The starting design is a nanobody that lies against the helices and nearby loops of its target, the sulfur carrier protein ThiS from Paraglaciecola sp. Every structure and effect described here is computed, and none has been confirmed by experiment.

Target sequence: MITVYFNSQPLSVPADTNLRDILALVATTQQSHEAFANVAAVVNECIVPKSQWPHYQCQASDNIELFAAVAGG

Starting nanobody: QVQLVESGGGPVEAGGSLRLSCAASGRTSSIDYMAWFRQAPGKEREFLSVLIWRLGVASIADSVKGRFTMSRDPAKITVYLQMNGLKPEDTAVYYCAAERPNDGYPLFRESEFDDWGQGTQVTVSS

The predicted pose of the binder on its target:
Amino acid sequence: MITVYFNSQPLSVPADTNLRDILALVATTQQSHEAFANVAAVVNECIVPKSQWPHYQCQASDNIELFAAVAGG
Amino acid sequence: QVQLVESGGGPVEAGGSLRLSCAASGRTSSIDYMAWFRQAPGKEREFLSVLIWRLGVASIADSVKGRFTMSRDPAKITVYLQMNGLKPEDTAVYYCAAERPNDGYPLFRESEFDDWGQGTQVTVSS
Repeated sequence: MITVYFNSQPLSVPADTNLRDILALVATTQQSHEAFANVAAVVNECIVPKSQWPHYQCQASDNIELFAAVAGG
Repeated sequence: QVQLVESGGGPVEAGGSLRLSCAASGRTSSIDYMAWFRQAPGKEREFLSVLIWRLGVASIADSVKGRFTMSRDPAKITVYLQMNGLKPEDTAVYYCAAERPNDGYPLFRESEFDDWGQGTQVTVSS
């Protein structure tokens, strides 16, 4: 188990968890699942493109944030 | 292809419990996520829970958190949905679904899952 931070809140996850896995786990606890459409993921202040989410292996103490990726449609 | 077969549904009294099972067969090495959904009459299919097969960890939708839990038996390639404190509004057809590895955003919409079981009816009497 390692600890990562999602929007500054700690999550304890297995050591081989990838970034897409993190987003899948947190999506079930959010009030609006549509809010995760068109988001950018930033890990340790670096953007990780969506195509790389299943390939980014999380590290202990990673700081993960989501931001709206598009202003309008 | 992955074949999914649900079982364990049936009638149950309010306040009761059921455990649903979903056994996977076929090309099971292609499973990344497994999920439970349900569809009540006249309603859209509702996401309930997801399990990341590789990791054995699960997460539960807020609407049923505290009452439902998801787990797996890796030896039987089977996932379970334990349902406690059942209410008449839990009456629905319950579906098991599987998703292959992909780079899509995990929104847990019906269209994002590759393989589905036939469904099992749960009927909760008052």

Numbering is sequential along each chain and follows no antibody scheme. The binder's CDR2 loop covers target Pro14, Asp21 and Leu25, with its Arg54 forming a salt bridge to Asp21, to which Tyr33 of CDR1 also hydrogen-bonds. In CDR3, Glu99, Asn102 and Gly104 gather around target Arg20, while residues 105 to 108 rest on a largely nonpolar surface that includes target Leu23, Ala24, Phe36 and Trp53. Below, residues belong to the binder unless marked as the target's.

Problem: What does aspartate in place of Asn102 do?

Solution: It is predicted to diminish binding sharply. The backbone still hydrogen-bonds to target Arg20, but the side chain no longer does, and Glu99 loses its salt bridge to that arginine. Although Asp32 gains one, another acid so near Glu99 may unsettle the arrangement.

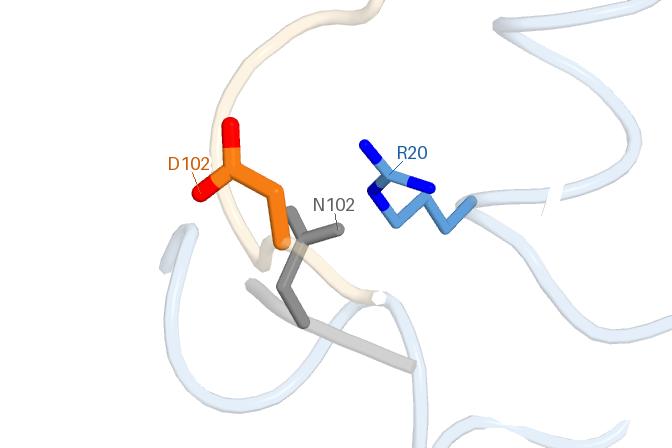
Aspartate (orange) in place of Asn102 (gray), with target Arg20 (blue). Throughout, dashed lines are the polar contacts of just the one model drawn; the text counts only contacts that most of the models share.

Problem: How does the starting design fare with alanine in place of Ile52?

Solution: It is less likely to bind, by the model. Isoleucine in CDR2 rests against target Asp21 and Leu25, whereas alanine keeps no lasting contact, probably because a methyl group is too short to reach.

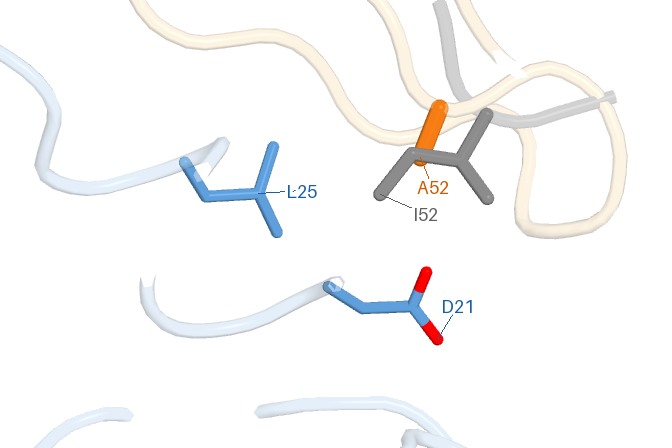
Alanine in place of Ile52, with target Asp21 and Leu25.

Problem: What follows from valine in place of Arg54?

Solution: Predicted binding falls steeply, and the model cannot place the nanobody reliably. Arginine pairs with target Asp21 and hydrogen-bonds to the backbone of target Asp16. A valine side chain can do neither, which may leave CDR2 without an anchor.

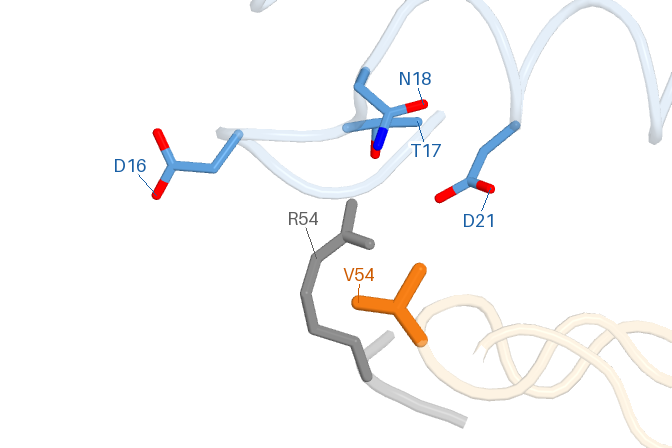
Valine in place of Arg54, with target Asp16, Thr17, Asn18 and Asp21.

Problem: What about serine in place of Asn102?

Solution: By the model, this design is far less likely to bind. As with aspartate, the backbone bond to target Arg20 survives while the side-chain bond goes, and Asp103 loses its backbone bond to target Lys50. Polarity alone seems insufficient here.

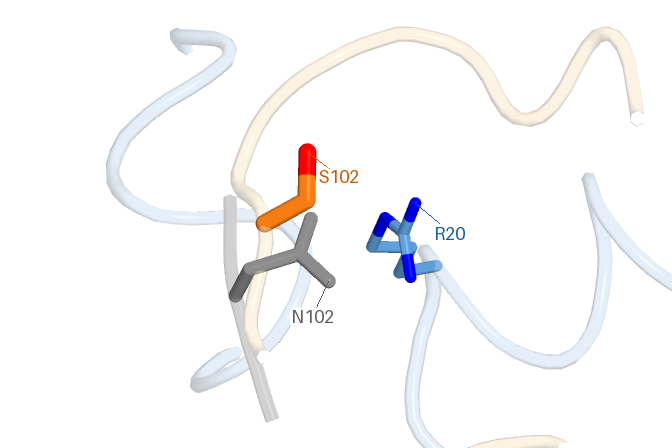
Serine in place of Asn102, with target Arg20.

Problem: What happens with arginine in place of Val57, glutamate in place of Tyr105 and phenylalanine in place of Pro106?

Solution: Together they are predicted to diminish binding greatly. Arg57 trades contact with target Pro14 for a hydrogen bond to the backbone of target Ser12. Glu105 bonds to target Arg20 through its backbone but gives up tyrosine's packing against target Val39, Lys50 and Trp53. Phe106 reaches target Phe36 and Trp53, apparently without making up the loss.

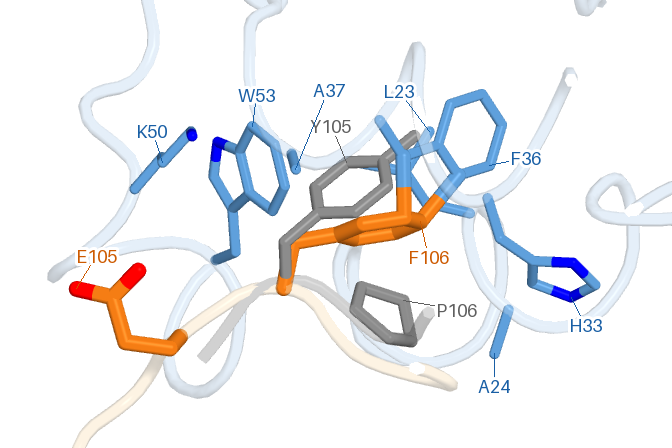
Phenylalanine in place of Pro106 and glutamate in place of Tyr105, with target Leu23, Phe36, Lys50 and Trp53.

Problem: How do histidine in place of Val50, alanine in place of Pro106 and tyrosine in place of Phe108 affect the design?

Solution: They make binding much less likely, by the model. His50 meets target Ala24, but Ala106 loses proline's fit against target Leu23 and Ala24. Tyr108 leaves target Ala24 and Thr28 and hydrogen-bonds to the backbone of target Ser32 and His33. Weaker CDR3 packing on the helix may outweigh those new bonds.

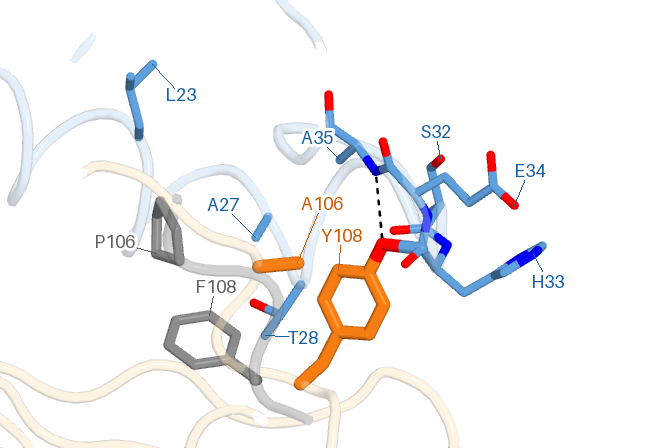
Tyrosine in place of Phe108 and alanine in place of Pro106, with target Leu23, Ala27, Ser32 and His33.

Problem: What comes of isoleucine in place of Leu55, arginine in place of Gly104 and histidine in place of Leu107?

Solution: The combination is predicted to boost binding, and all three mutations carry forward in the best design so far. Ile55 stays on target Pro14, Asp16 and Thr17 but leaves target Asp21. Arg104 retains glycine's backbone bond to target Arg20. His107 only grazes target Glu34, whereas leucine lay against target Phe36 and Ala37. Nearby, Tyr105 gains contact with target Leu23, and Asp103 exchanges its hydrogen bond to target Lys50 for packing. These contacts do not clearly explain the gain, and no single mutation can be credited.

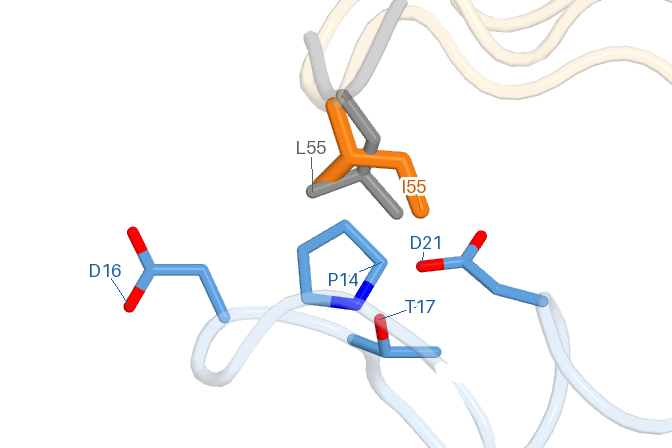
Isoleucine in place of Leu55, with target Pro14, Asp16, Thr17 and Asp21.

Problem: How does this new design respond to valine in place of Ile52, isoleucine in place of Val57 and glutamate in place of Ser59?

Solution: Its predicted binding drops sharply. The two hydrophobic swaps keep their partners, but Glu59 loses serine's hydrogen bonds to target Thr28 and the backbone of target Leu25. Tyr33 also switches its bond from target Asp21 to Arg20. A small hydroxyl probably fits beside this helix better than a long, charged side chain.

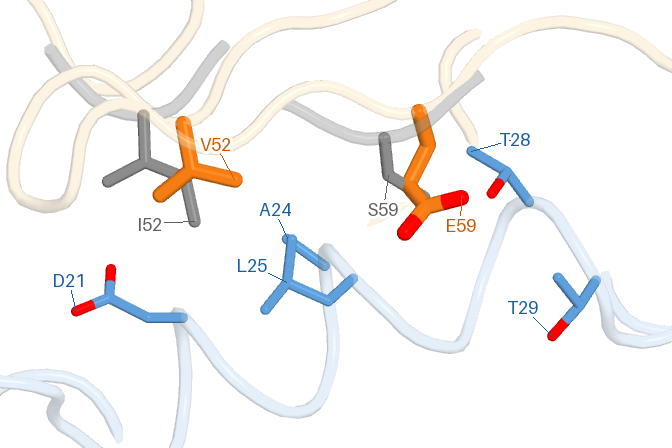
Glutamate in place of Ser59 and valine in place of Ile52, with target Asp21, Leu25 and Thr28.

Problem: What is the effect of threonine in place of Asp32, asparagine in place of Arg54 and leucine in place of Asp103?

Solution: The model finds this design far less likely to bind than the best design so far. Thr32 removes a negative charge near target Asp21, and Leu103 still touches target Ser51 and Pro54. Asn54, however, loses arginine's bonds to target Asp16 and Asp21, which plausibly costs more than the relief of repulsion returns.

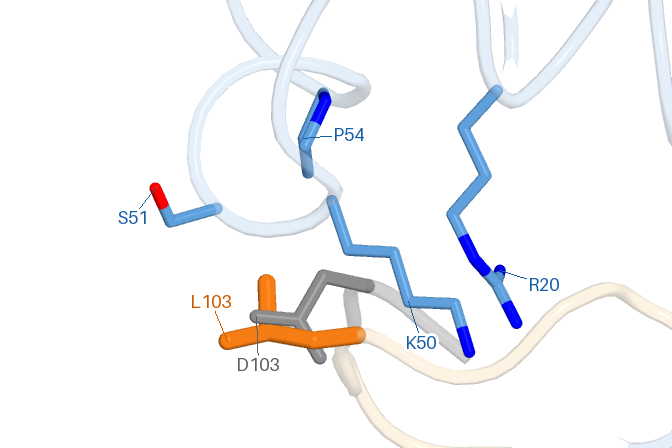
Leucine in place of Asp103, with target Arg20, Lys50, Ser51 and Pro54.

Problem: What changes with phenylalanine in place of Glu99, tyrosine in place of Arg104 and valine in place of Phe108?

Solution: Binding is predicted to diminish greatly. Target Arg20 loses both the salt bridge from position 99 and the backbone bond from 104, where tyrosine instead meets target Lys50 and Ser51. The smaller Val108 keeps target Ala27 but no longer covers target Ala24 and Thr28. Polar and packing losses may both contribute.

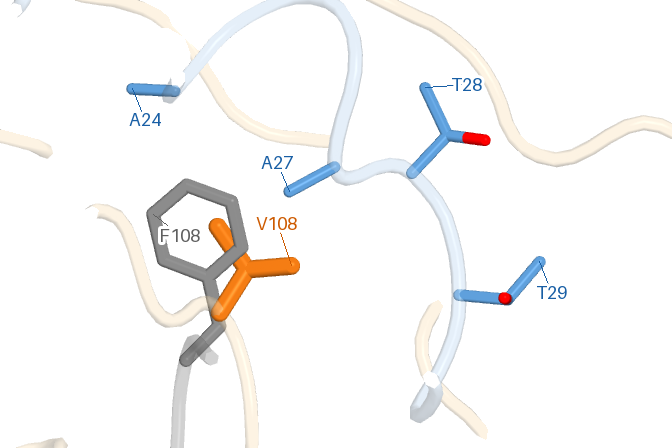
Valine in place of Phe108, with target Ala24, Ala27, Thr28 and Thr29.

Problem: Where do methionine in place of Arg54, arginine in place of Ser59 and serine in place of Asp103 lead?

Solution: They lead to a design much less likely to bind, by the model. Arg59 finds new hydrogen bonds to the backbone of target Ala24 and Ala27, as Ser103 does to that of target Lys50. But Ser59's bonds are gone, and uncharged Met54 merely brushes target Asp21, suggesting that length cannot substitute for arginine's charge.

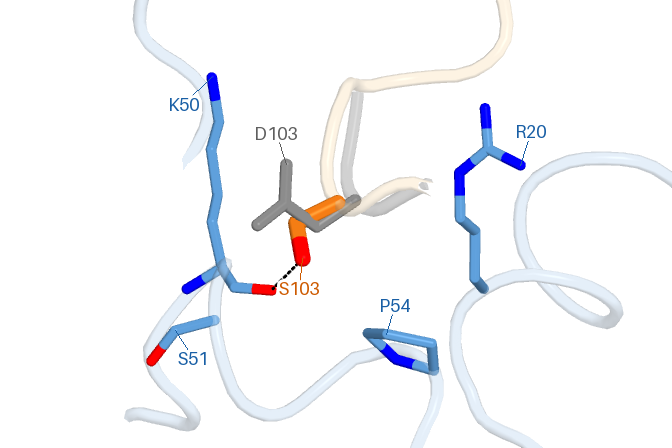
Serine in place of Asp103, with target Arg20, Lys50, Ser51 and Pro54.

Problem: What results from glycine in place of Glu99, lysine in place of Arg104 and methionine in place of Arg109?

Solution: A large loss of binding is predicted. Met109 gains contact with target His33, but Gly99 cannot form a salt bridge to target Arg20, and Lys104 scarcely reaches that residue. Tyr33 also loses its hold on target Arg20 and Asp21, so erosion of this polar cluster is a likely cause.

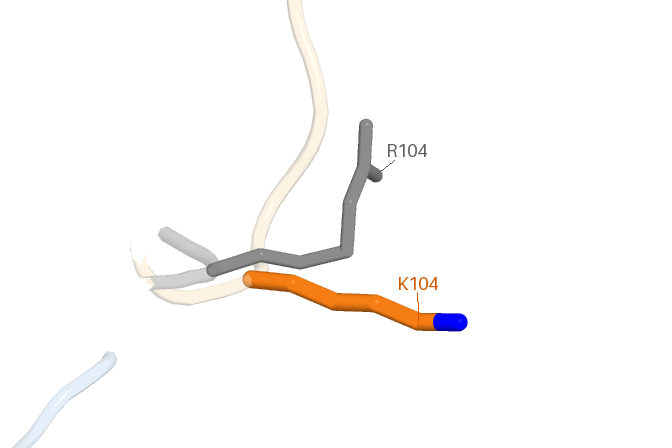
Lysine in place of Arg104, with no target residue near enough to be drawn.

Problem: How does a design with tryptophan in place of Tyr33, threonine in place of Glu99 and isoleucine in place of Tyr105 compare?

Solution: It is far less likely to bind, by the model. Trp33 preserves packing on target Arg20 and Ala24 but lacks the hydrogen bond to target Asp21, and Thr99 drops the salt bridge. Ile105 shifts from target Leu23, Val39, Trp53 and Leu66 to target Phe36, Ala37 and Lys50. Any of these changes could matter.

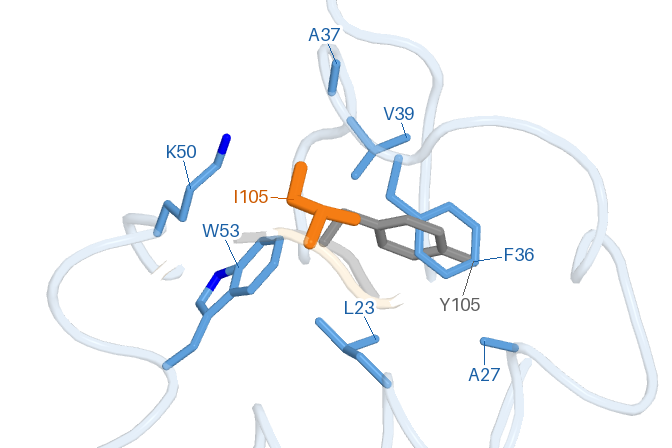
Isoleucine in place of Tyr105, with target Leu23, Phe36, Ala37, Val39, Lys50 and Trp53.

Problem: What do phenylalanine in place of Tyr33, serine in place of Ile52 and threonine in place of Asn102 do together?

Solution: They are predicted to diminish binding severely, leaving no dependable structure from which to read new contacts. Phenylalanine lacks the hydroxyl for bonding to target Asp21, serine offers little nonpolar surface to target Leu25, and threonine may not reproduce asparagine's bond to target Arg20.

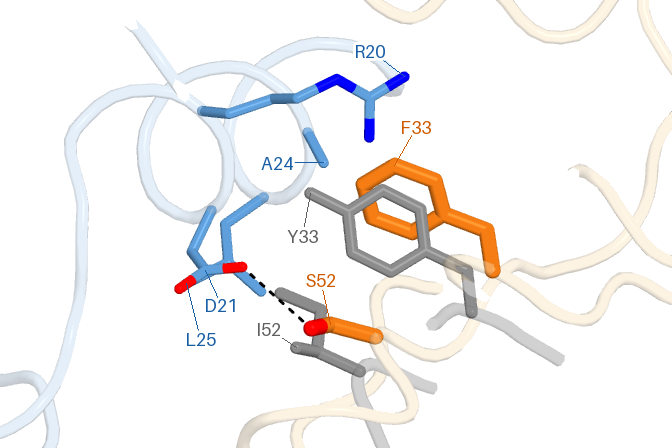
Phenylalanine in place of Tyr33 and serine in place of Ile52, with target Arg20, Asp21, Ala24 and Leu25.

Problem: What about glutamate in place of Ile55, valine in place of Ala58 and tyrosine in place of Asp103?

Solution: Binding becomes much less likely, by the model, and the nanobody's position is uncertain. Ile55 lies against target Asp16, so an acid there could be repelled. Ala58 only skims target Leu25, while Asp103 meets target Lys50, Ser51 and Pro54; the effect of enlarging either cannot be separated out.

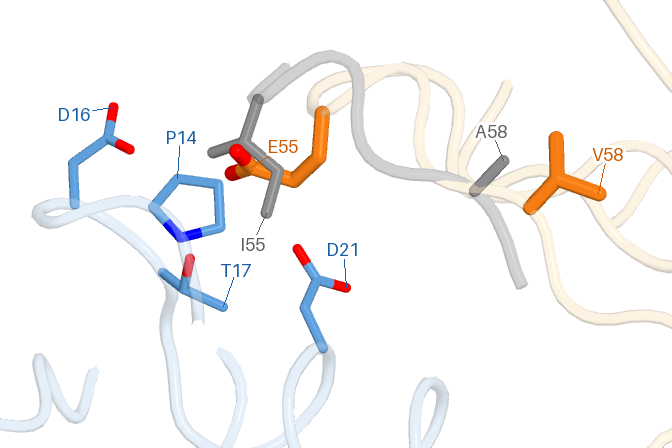
Glutamate in place of Ile55 and valine in place of Ala58, with target Pro14, Asp16, Thr17 and Asp21.

Problem: What follows from alanine in place of Ile52, isoleucine in place of Asn102 and threonine in place of Phe108?

Solution: Predicted binding diminishes steeply. Ala52 falls short of target Leu25, echoing the same mutation made alone. The nonpolar side chain of Ile102 cannot hydrogen-bond to target Arg20, and Thr108 keeps only target Ala27 among phenylalanine's partners. The losses probably add up.

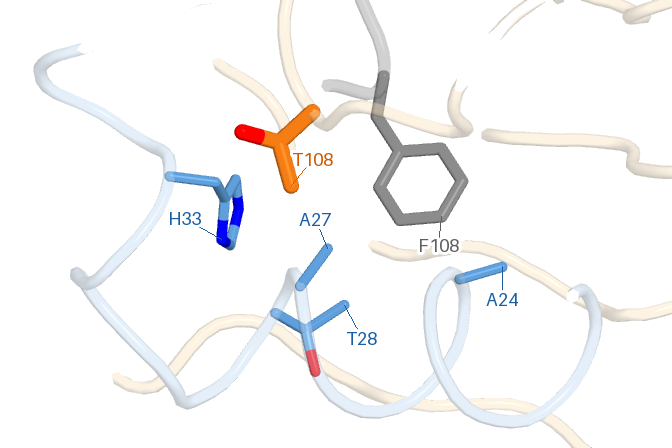
Threonine in place of Phe108, with target Ala24, Ala27, Thr28 and His33.

Problem: What happens with glutamine in place of Asp32, tyrosine in place of Ile52 and isoleucine in place of Ser59?

Solution: The design is far less likely to bind, by the model, which gives no trustworthy arrangement of the complex. Glutamine removes a like charge near target Asp21, but tyrosine may crowd the space beside target Asp21 and Leu25, and isoleucine lacks serine's hydroxyl for bonding to target Thr28.

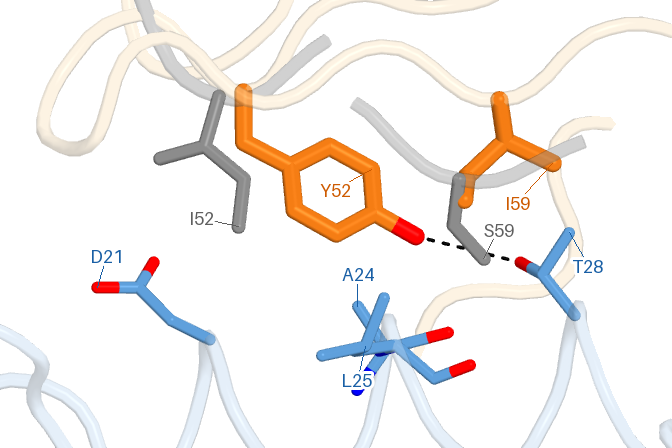
Tyrosine in place of Ile52 and isoleucine in place of Ser59, with target Asp21, Ala24, Leu25 and Thr28.

Problem: What does histidine in place of Phe108 do?

Solution: It is predicted to boost binding, and the mutation joins the best design so far. Histidine keeps phenylalanine's packing against target Ala24, Ala27 and Thr28 and adds a hydrogen bond to the backbone of that Ala24. Tyr33 also gains hydrogen bonds to target Arg20. The likely advantage is a flat ring that supplies a polar nitrogen while still covering the helix.

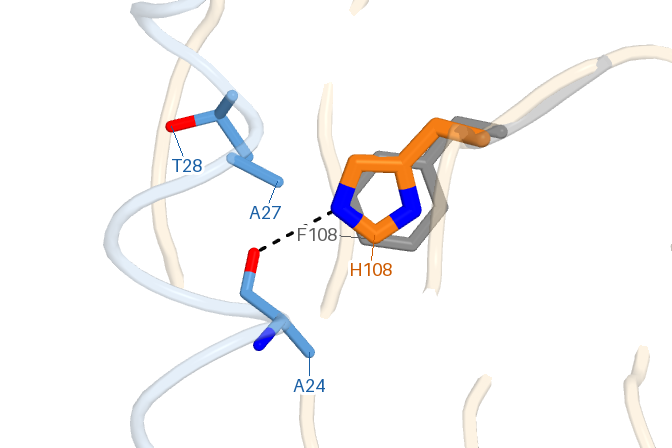
Histidine in place of Phe108, with target Ala24, Ala27 and Thr28.

Problem: How does that design fare with proline in place of Arg54?

Solution: The mutation is predicted to diminish binding greatly. Proline makes only glancing contact with target Asp21, losing the salt bridge and the hydrogen bond to the backbone of target Asp16. Neighbouring Ile55 also leaves that Asp16. As with valine, the missing charged group is the simplest explanation, though proline may also strain the loop.

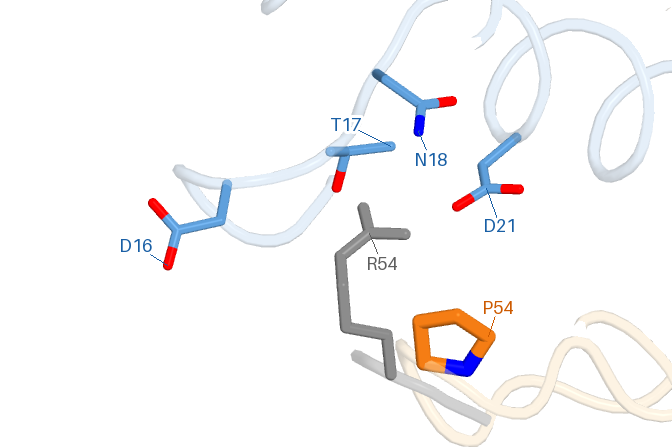
Proline in place of Arg54, with target Asp16, Thr17, Asn18 and Asp21.

The best design overall has isoleucine in place of Leu55, arginine in place of Gly104, histidine in place of Leu107 and histidine in place of Phe108. By the model, it is far more likely to bind than the starting nanobody, and its interface is predicted with confidence.

Final nanobody: QVQLVESGGGPVEAGGSLRLSCAASGRTSSIDYMAWFRQAPGKEREFLSVLIWRIGVASIADSVKGRFTMSRDPAKITVYLQMNGLKPEDTAVYYCAAERPNDRYPHHRESEFDDWGQGTQVTVSS

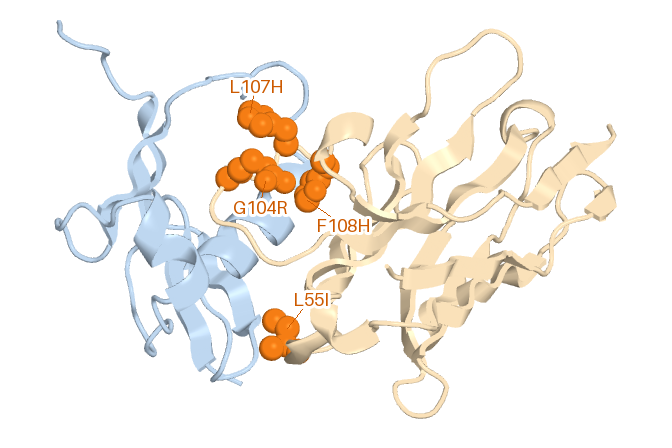
The final complex, with the target pale blue, the binder pale orange and the side chains that differ from the start as orange spheres.

Against this target, the predictions favor a binder that satisfies the neighbouring charges of target Arg20 and Asp21. Single mutations support keeping Arg54 opposite the aspartate and the neutral amide of Asn102 beside the arginine. An acid at 99 and a tyrosine at 33 also appear useful, although they change only alongside other residues.

Around that polar centre, the predictions favor close packing: isoleucine at 52, nonpolar side chains at 55 and 57, a small hydroxyl at 59, and Tyr105 and Pro106 on the hydrophobic surface around target Leu23. Of these, only Ile52 is tested alone. At 108 they favor histidine, which both covers the helix and hydrogen-bonds to it, while Ile55, Arg104 and His107 are supported only as a set.

They argue against removing the charge at 54, shrinking 52 or 108, and putting acids at 55, 59, 102 or 105, with the clearest evidence at 52, 54 and 102. Many designs with diminished predicted binding gain a hydrogen bond or salt bridge somewhere, so a new contact is most promising when the existing ones around target Arg20 and Asp21 stay intact.